Mutating a nanobody against a granulovirus chitin-binding domain protein

Our target was the chitin-binding type-2 domain-containing protein of Cnaphalocrocis medinalis granulovirus, or possibly one domain of it: MLNRQHKQRETIGDWYNNRNTPDIENCQQYYNRLGILMSCPHDQRFDIVNTHDCRHYYLTNCKNRYNASFISCENIYNMLPTIEPFRNCNQYIDCSNNHLYTCPPQHNYDIELQKCLPKELVECGSRE

Our starting binder was this nanobody: EVQLVESGGGLVQAGGSLRLSCVASGITLSTLFNAWYRQPPGNERDWVATIRRSTLKYADSVKGRFTVSRDNAKNTLYLQMNSLEPEDTATYYCWDVVNDIWGQGTLVTVSS

Predicted structure:
């Protein structure tokens, strides 16, 4: 019996509000609307600030929940062409060949649209 | 066929107000990501404002004076411009960032 789960997370009311709720300890985990424990994809963390859903690692503030490190291209096991954001906001990487690309001047890589956009439009999150 | 059309530009005295509209036709204006840019005479396009989902952002030069909004029922993006200054003189463009479609622009002239 898990001691942190001995009681309902917040209240039964959160269940009725039809939204996901965070795991108290792990930023990669959450409970869905049915109260079932779920995990975000390896490149995502559960965002309690904006979306109440899984969001990319670089865009998520985990607050005081454990946030395991994310490394671009680390967990690619299908060897398919995959473009991922890099730790520099103006860069992205092709995981199929580890080729690092840089956006044009004054552009940053937008994670959600998967393309370079003018820097004023891009949320860098924890990227440099 | 698919286009964004800006309107509401014109001549206005400094301190005045204008409301720009950007109407999408042939496509539904994205509810996710829209922007306003402006091009002063003889200069490059400058960012003015962004509406991305529920987040609004503004260039420092227009904060507190301009407001971006969207009316999804009318398929229209708006820019409310108050306390206009001569430096606001420019052609104003809307951009549907998700669909990558620009309007043709509407001229705003602010006289002193």
């Amino acid at each position: 019996m898990l001691n942190r789960q001995h009681k309902q997370r917040e209240t039964i009311g959160d269940w009725y509000n039809n939204r996901n709720t965070p795991d108290i300890e792990n930023c990669q985990q959450y409970y869905n609307r049915l109260g079932i424990l779920m995990s975000c994809p390896h490149d995502q963390r559960f965002d309690i600030v904006n979306t109440h859903d899984c969001r990319h690692y670089y865009l998520t503030n985990c607050k005081n929940r454990y946030n395991a490190s994310f490394i671009s291209c680390e967990n690619i096991y299908n060897m398919l062409p995959t473009i991922e954001p890099f730790r520099n906001c103006n860069q992205y990487i092709d995981c199929s060949n580890n080729h690092l690309y840089t956006c044009p001047p004054q552009h940053n890589y937008d994670i959600e649209l998967q393309k370079c956009l003018p820097k004023e439009l891009v949320e860098c999150g924890s990227r440099e | 066929e698919v286009q964004l059309v800006e309107s509401g530009g014109g001549l206005v005295q400094a301190g005045g107000s204008l409301r720009l509209s950007c109407v999408a036709s042939g496509i539904t204006l994205s509810t996710l990501f829209n922007a306003w840019y402006r091009q002063p005479p003889g200069n490059e396009r400058d960012w003015v404002a962004t509406i991305r989902r529920s987040t609004l952002k503004y260039a420092d030069s227009v904060k507190g004076r301009f407001t971006v909004s969207r009316d999804n029922a009318k398929n229209t993006l708006y820019l409310q411009m108050n306390s206009l200054e001569p430096e606001d003189t420019a052609t104003y463009y809307c951009w549907d960032v998700v669909n990558d479609i620009w309007g043709q622009g509407t001229l705003v002239t602010v006289s002193s």

In the starting model, the nanobody covered a hydrophobic patch formed by target Leu113, Leu117, Pro118 and Leu121, and also reached the target's acidic Asp110, Glu112 and Glu120. All structures and binding outcomes here were computed, not measured. Mutations were always in the binder, and numbering runs sequentially along each chain.

Step 1. We began with Phe33Ser, Thr50Asn, Arg52Gln and Asp100Pro. Phe33 and Thr50 had rested on the target's leucines, Arg52 had salt-bridged its Asp110 and Glu112, and Asp100 had grazed its Lys115. Basically, these mutations pushed predicted binding sharply downward. No reliable pose emerged, perhaps because hydrophobic packing and charge pairing were disturbed together.

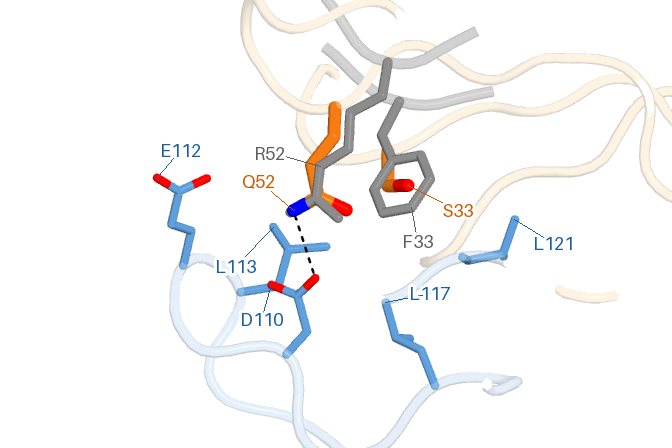
Arg52Gln and Phe33Ser, with old side chains gray, new ones orange, and target Asp110, Glu112, Leu113, Leu117 and Leu121 blue. Each close-up shows one of several predicted models, with close polar atoms joined by dashes; the discussion ignores those that don't recur across predictions.

Step 2. Next came Ala35Tyr, Thr50Phe, Arg52His and Trp95Phe. Ala35 had lacked steady contacts, Thr50 and Trp95 had met target Leu121, and Arg52 had held the acidic pair. Affinity was estimated to be far below that of the running best. The binder could not be placed confidently, leaving the cause unresolved.

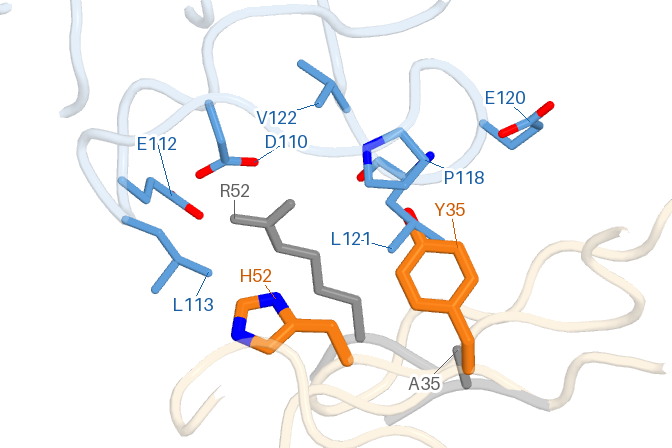
Arg52His and Ala35Tyr, laid onto the earlier pose, with target Asp110, Glu112 and Leu121.

Step 3. Phe33Leu, Thr50Ile, Arg52Lys and Val98Phe changed two residues on the target's leucines, the bridging arginine, and a valine brushing target Leu113 and Lys115. Introducing them greatly decreased predicted affinity. Even with hydrophobicity kept at 33 and charge at 52, no convincing pose formed.

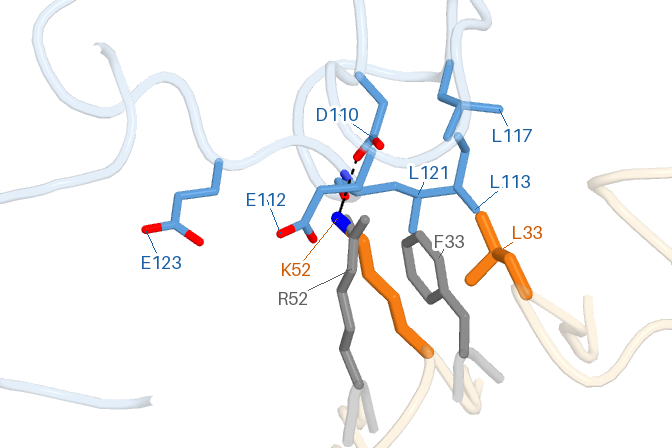
Arg52Lys and Phe33Leu with target Asp110, Glu112, Leu113 and Leu121.

Step 4. Phe33Thr was paired with Ser54Thr. Phe33 had covered target Leu113, Leu117 and Leu121, while Ser54 had no steady partner. The binding outlook was likely very negative. Thr33 only skimmed the patch, Thr54 grazed target Asn50, and binder Leu32 met target Leu113. Binder Arg52 lost its hydrogen bond to the target's Leu121 backbone and, with Arg53, lay near target Arg55. Repulsion may have contributed, but neither mutation was isolated.

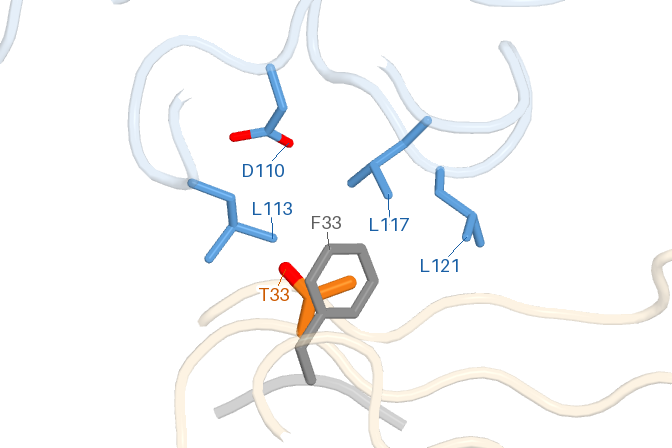
Phe33Thr with target Asp110, Leu113, Leu117 and Leu121.

Step 5. Ala35Leu alone enlarged a residue with no steady target contact. The variant was predicted to lose much of its affinity and had no dependable pose. Position 35 may have little room, which would also fit the earlier tyrosine.

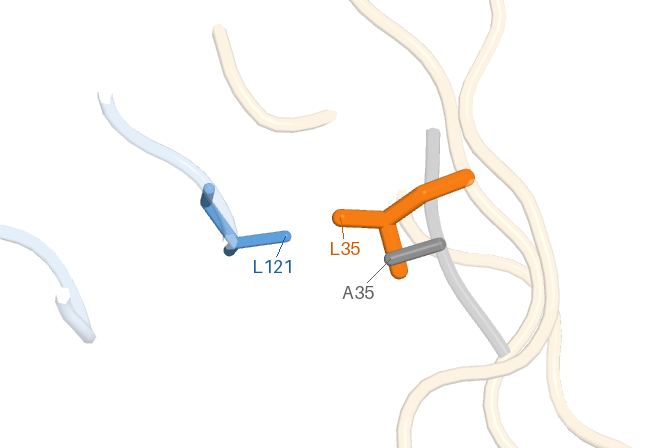
Ala35Leu with target Leu121.

Step 6. Phe33Leu, Thr50Glu, Val97Arg and Val98Gln replaced three residues touching target Leu121 and one at the patch's edge. The substitutions severely reduced computed affinity. There was no trustworthy pose, but burying charges against leucines would plausibly be costly.

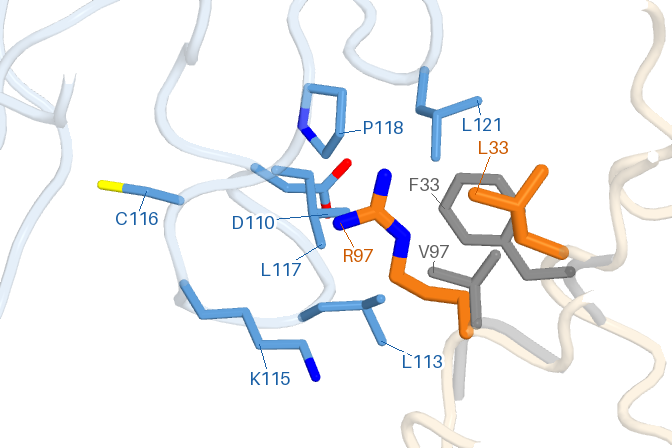
Val97Arg and Phe33Leu, laid onto the earlier pose, with target Leu113, Leu117 and Leu121.

Step 7. Then came Thr31Glu, Arg53Tyr, Thr55Phe and Val98Thr. Neither original threonine had a steady partner, Arg53 had salt-bridged target Glu112, and Val98 had grazed target Leu113 and Lys115. Basically, this set pushed predicted binding upward, and all four entered the running best. Tyr53 lay against target Asn50, Thr51 and Arg55, Phe55 against target Val122 and Glu123, and Thr98 against target Leu113, while Glu31 stayed unengaged. Binder Thr50 gained a hydrogen bond to the target's Glu120 backbone, and the binder's Ser54 backbone gained one to target Asn50. The wider footprint probably outweighed some lost contacts on the hydrophobic patch.

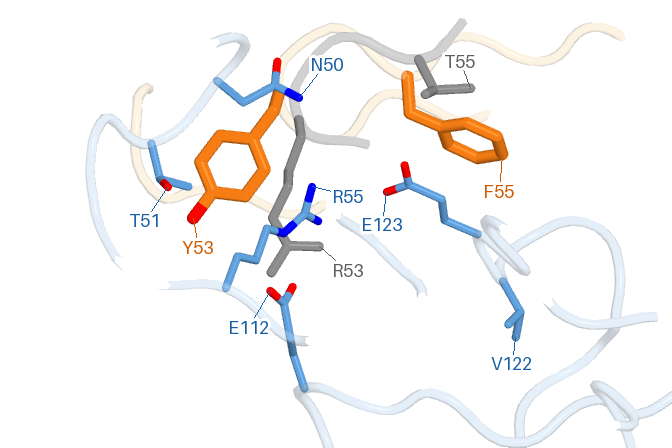
Arg53Tyr and Thr55Phe, with the old binder laid onto the new pose, beside target Asn50, Thr51, Arg55, Val122 and Glu123.

Step 8. Lys57Asp reversed a charge that had lightly touched target Lys119 and Glu120. Affinity was estimated to be much lower than that of the running best. Asp57 made no steady contact, the pose shifted, and binder Thr50 lost its hydrogen bond. Lysine's positive charge may have mattered beside target Glu120.

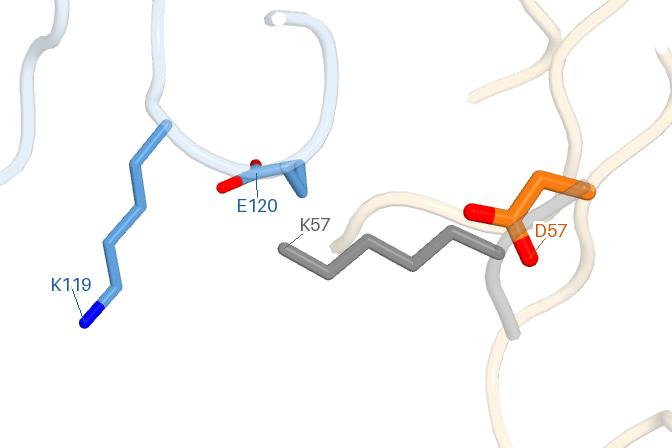
Lys57Asp with target Lys119 and Glu120.

Step 9. Leu56Ile reshaped a side chain without a steady target partner. Introducing it left predicted affinity about unchanged, and leucine stayed. Isoleucine found no partner either, which probably explains the indifference.

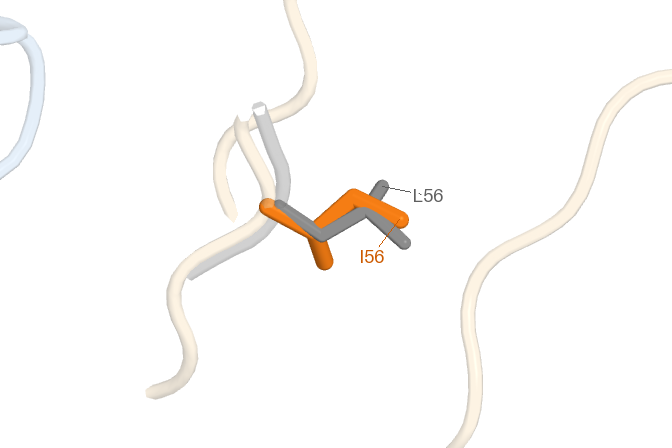
Leu56Ile, with no target residue close enough to draw.

Step 10. Thr50Phe and Arg52Asn came together. Thr50 had bonded to the target's Glu120 backbone and touched its Leu121, while Arg52 had paired with its Asp110 and Glu112. The predicted binding outlook was strongly negative. No clear pose emerged, plausibly because phenylalanine lacks the hydroxyl and asparagine the charge.

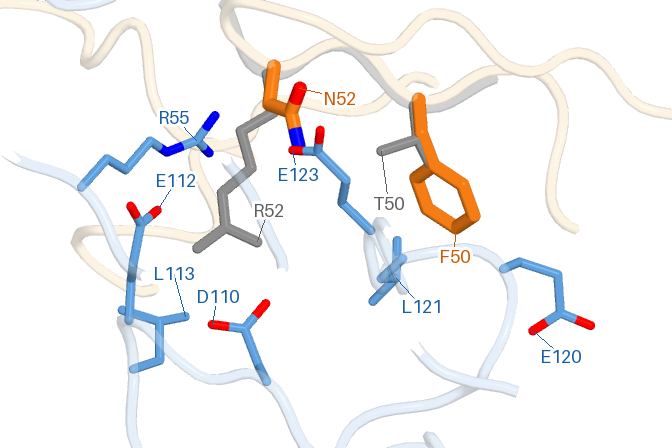
Arg52Asn and Thr50Phe, laid onto the earlier pose, with target Asp110, Glu112, Glu120 and Leu121.

Step 11. Phe55Trp and Trp95Tyr changed two rings, the first on target Val122 and Glu123, the second on target Leu121. The variant gained predicted affinity and became the running best. Trp55 kept the same partners, while Tyr95 only brushed that leucine. The larger ring at 55 may have fitted more fully, though either mutation could have been responsible.

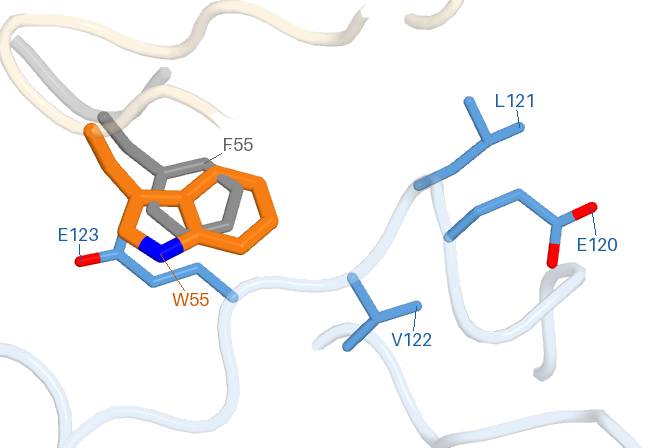
Phe55Trp with target Glu120, Leu121, Val122 and Glu123.

Step 12. Lys57Trp replaced the lysine beside target Lys119 and Glu120. The substitution greatly reduced modelled affinity. Trp57 grazed the glutamate, and the pose moved, parting binder Thr50 from target Leu121 and binder Trp55 from target Val122. As with aspartate, losing the positive charge may have unsettled the binder.

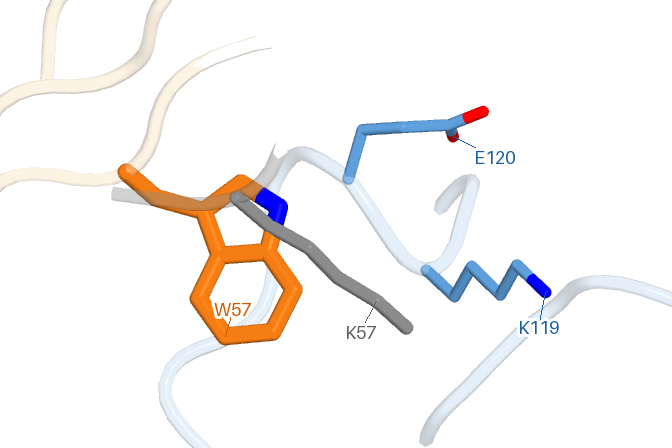
Lys57Trp with target Lys119 and Glu120.

Step 13. Thr50Leu singled out the threonine that engaged the target's Glu120 backbone and Leu121. Basically, it pushed predicted binding far downward. Leu50 still touched the target leucine but could not supply the hydrogen bond, suggesting that a small hydroxyl-bearing side chain mattered more than added hydrophobic surface.

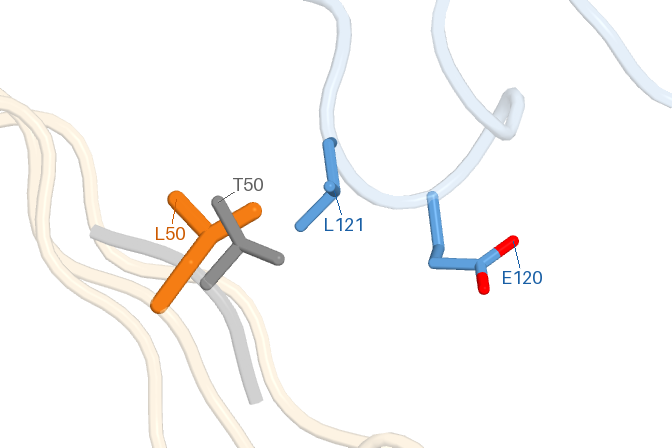
Thr50Leu with target Glu120 and Leu121.

Step 14. Phe33Thr returned alone, removing a ring that lay on target Leu113 and Leu121. Affinity was estimated to be higher than that of the running best, and the mutation was kept. Thr33 only skimmed target Leu121, but binder Tyr37 now packed there. Binder Arg52 lost its bridge to target Asp110 and its packing on Glu112, while still pairing with that glutamate. These contacts did not clearly explain the gain. The contrast with step 4 may reflect the remodelled interface or the absence of Ser54Thr.

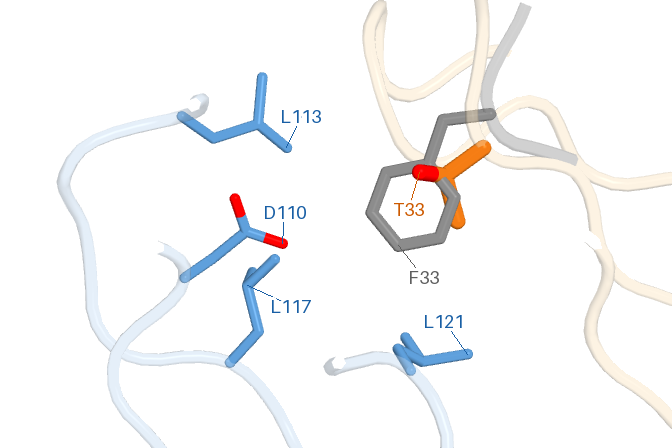
Phe33Thr with target Asp110, Leu113, Leu117 and Leu121.

Step 15. Arg52Lys, Ser54Ala, Tyr95Trp and Val97Leu followed. Arg52 had bridged to target Glu112, Ser54 had hydrogen-bonded to target Asn50, and Val97 and, faintly, Tyr95 had touched target Leu121. Introducing the four decreased predicted affinity. Lys52 kept the bridge, Ala54 retained only the backbone hydrogen bond, and Trp95 and Leu97 covered more of the target's leucines as binder Tyr37 and Thr98 lost their packing. The missing serine hydroxyl was one possible cause.

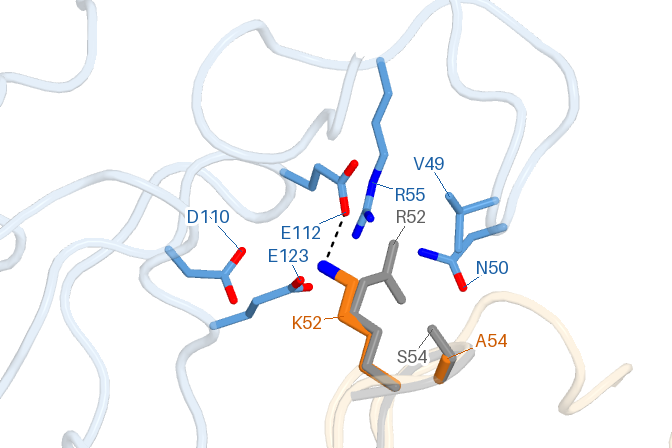
Arg52Lys and Ser54Ala with target Asn50, Arg55, Asp110 and Glu112.

Step 16. Tyr53Glu put an acid in place of the ring on target Asn50, Thr51 and Arg55. The binding outlook was likely much poorer. Glu53 touched only the asparagine, so this surface apparently preferred a broad ring to a charge complementing its arginine.

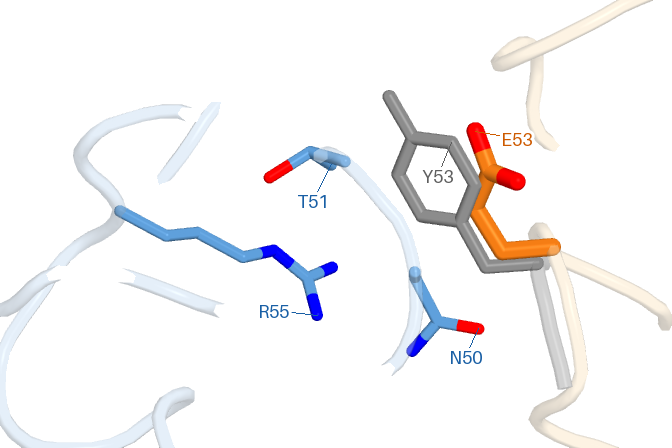
Tyr53Glu with target Asn50, Thr51 and Arg55.

Step 17. Arg52Glu and Tyr53Asp replaced the partner of target Glu112 and that same ring, both near target Arg55. The variant was predicted to lose affinity heavily, with no credible pose. Any attraction to the target arginine was probably outweighed by lost packing and repulsion from the target glutamate.

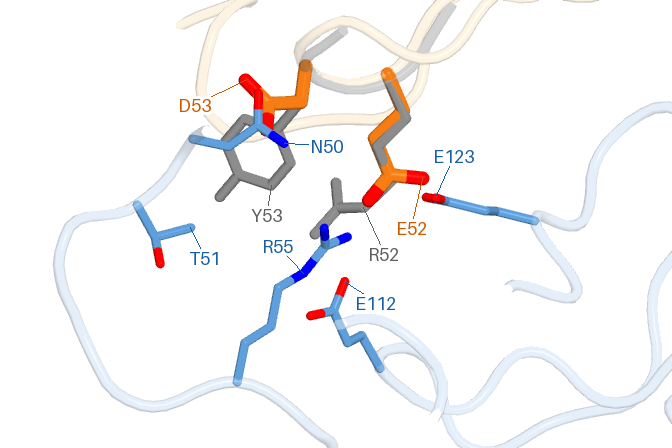
Tyr53Asp and Arg52Glu, laid onto the earlier pose, with target Asn50, Thr51, Arg55 and Glu112.

The best design overall came from step 14 and was predicted to bind far better than the start. It carried Thr31Glu, Phe33Thr, Arg53Tyr, Thr55Trp, Trp95Tyr and Val98Thr: EVQLVESGGGLVQAGGSLRLSCVASGITLSELTNAWYRQPPGNERDWVATIRYSWLKYADSVKGRFTVSRDNAKNTLYLQMNSLEPEDTATYYCYDVTNDIWGQGTLVTVSS

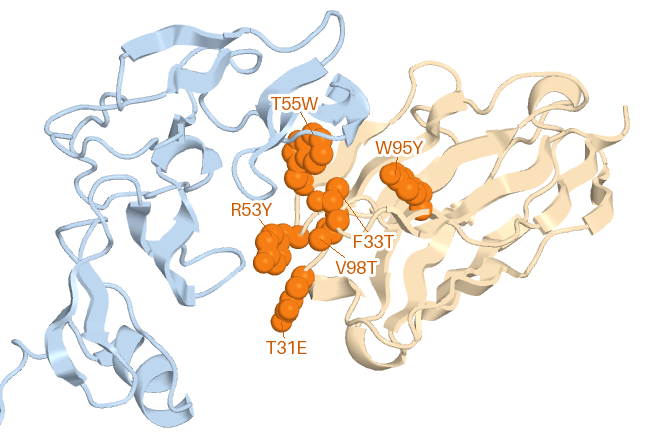
The final complex, with the target pale blue, the binder pale orange and side chains that differ from the start as orange spheres.

So what did this target want? The predictions favored a binder that surrounded target Leu121, here with Tyr37, Thr50, Trp55 and Val97, while Trp47 met target Glu120 and Thr98 met target Leu113. The binder's CDR2 loop carried most of the interface. It did best with an aromatic at 53 on target Asn50, Thr51 and Arg55, and another at 55 on target Val122 and Glu123. Small hydroxyl side chains at 50 and 54 suited the target's Glu120 backbone and Asn50, and positive charges at 52 and 57 suited its Glu112 and Glu120.

The predictions disfavored bulk at binder positions 35, 50 and 57, and acids at 53, 57 and probably 52. They preferred threonine to phenylalanine at 33 only in the later background, so a mutation that fared poorly in one combination was worth trying again alone.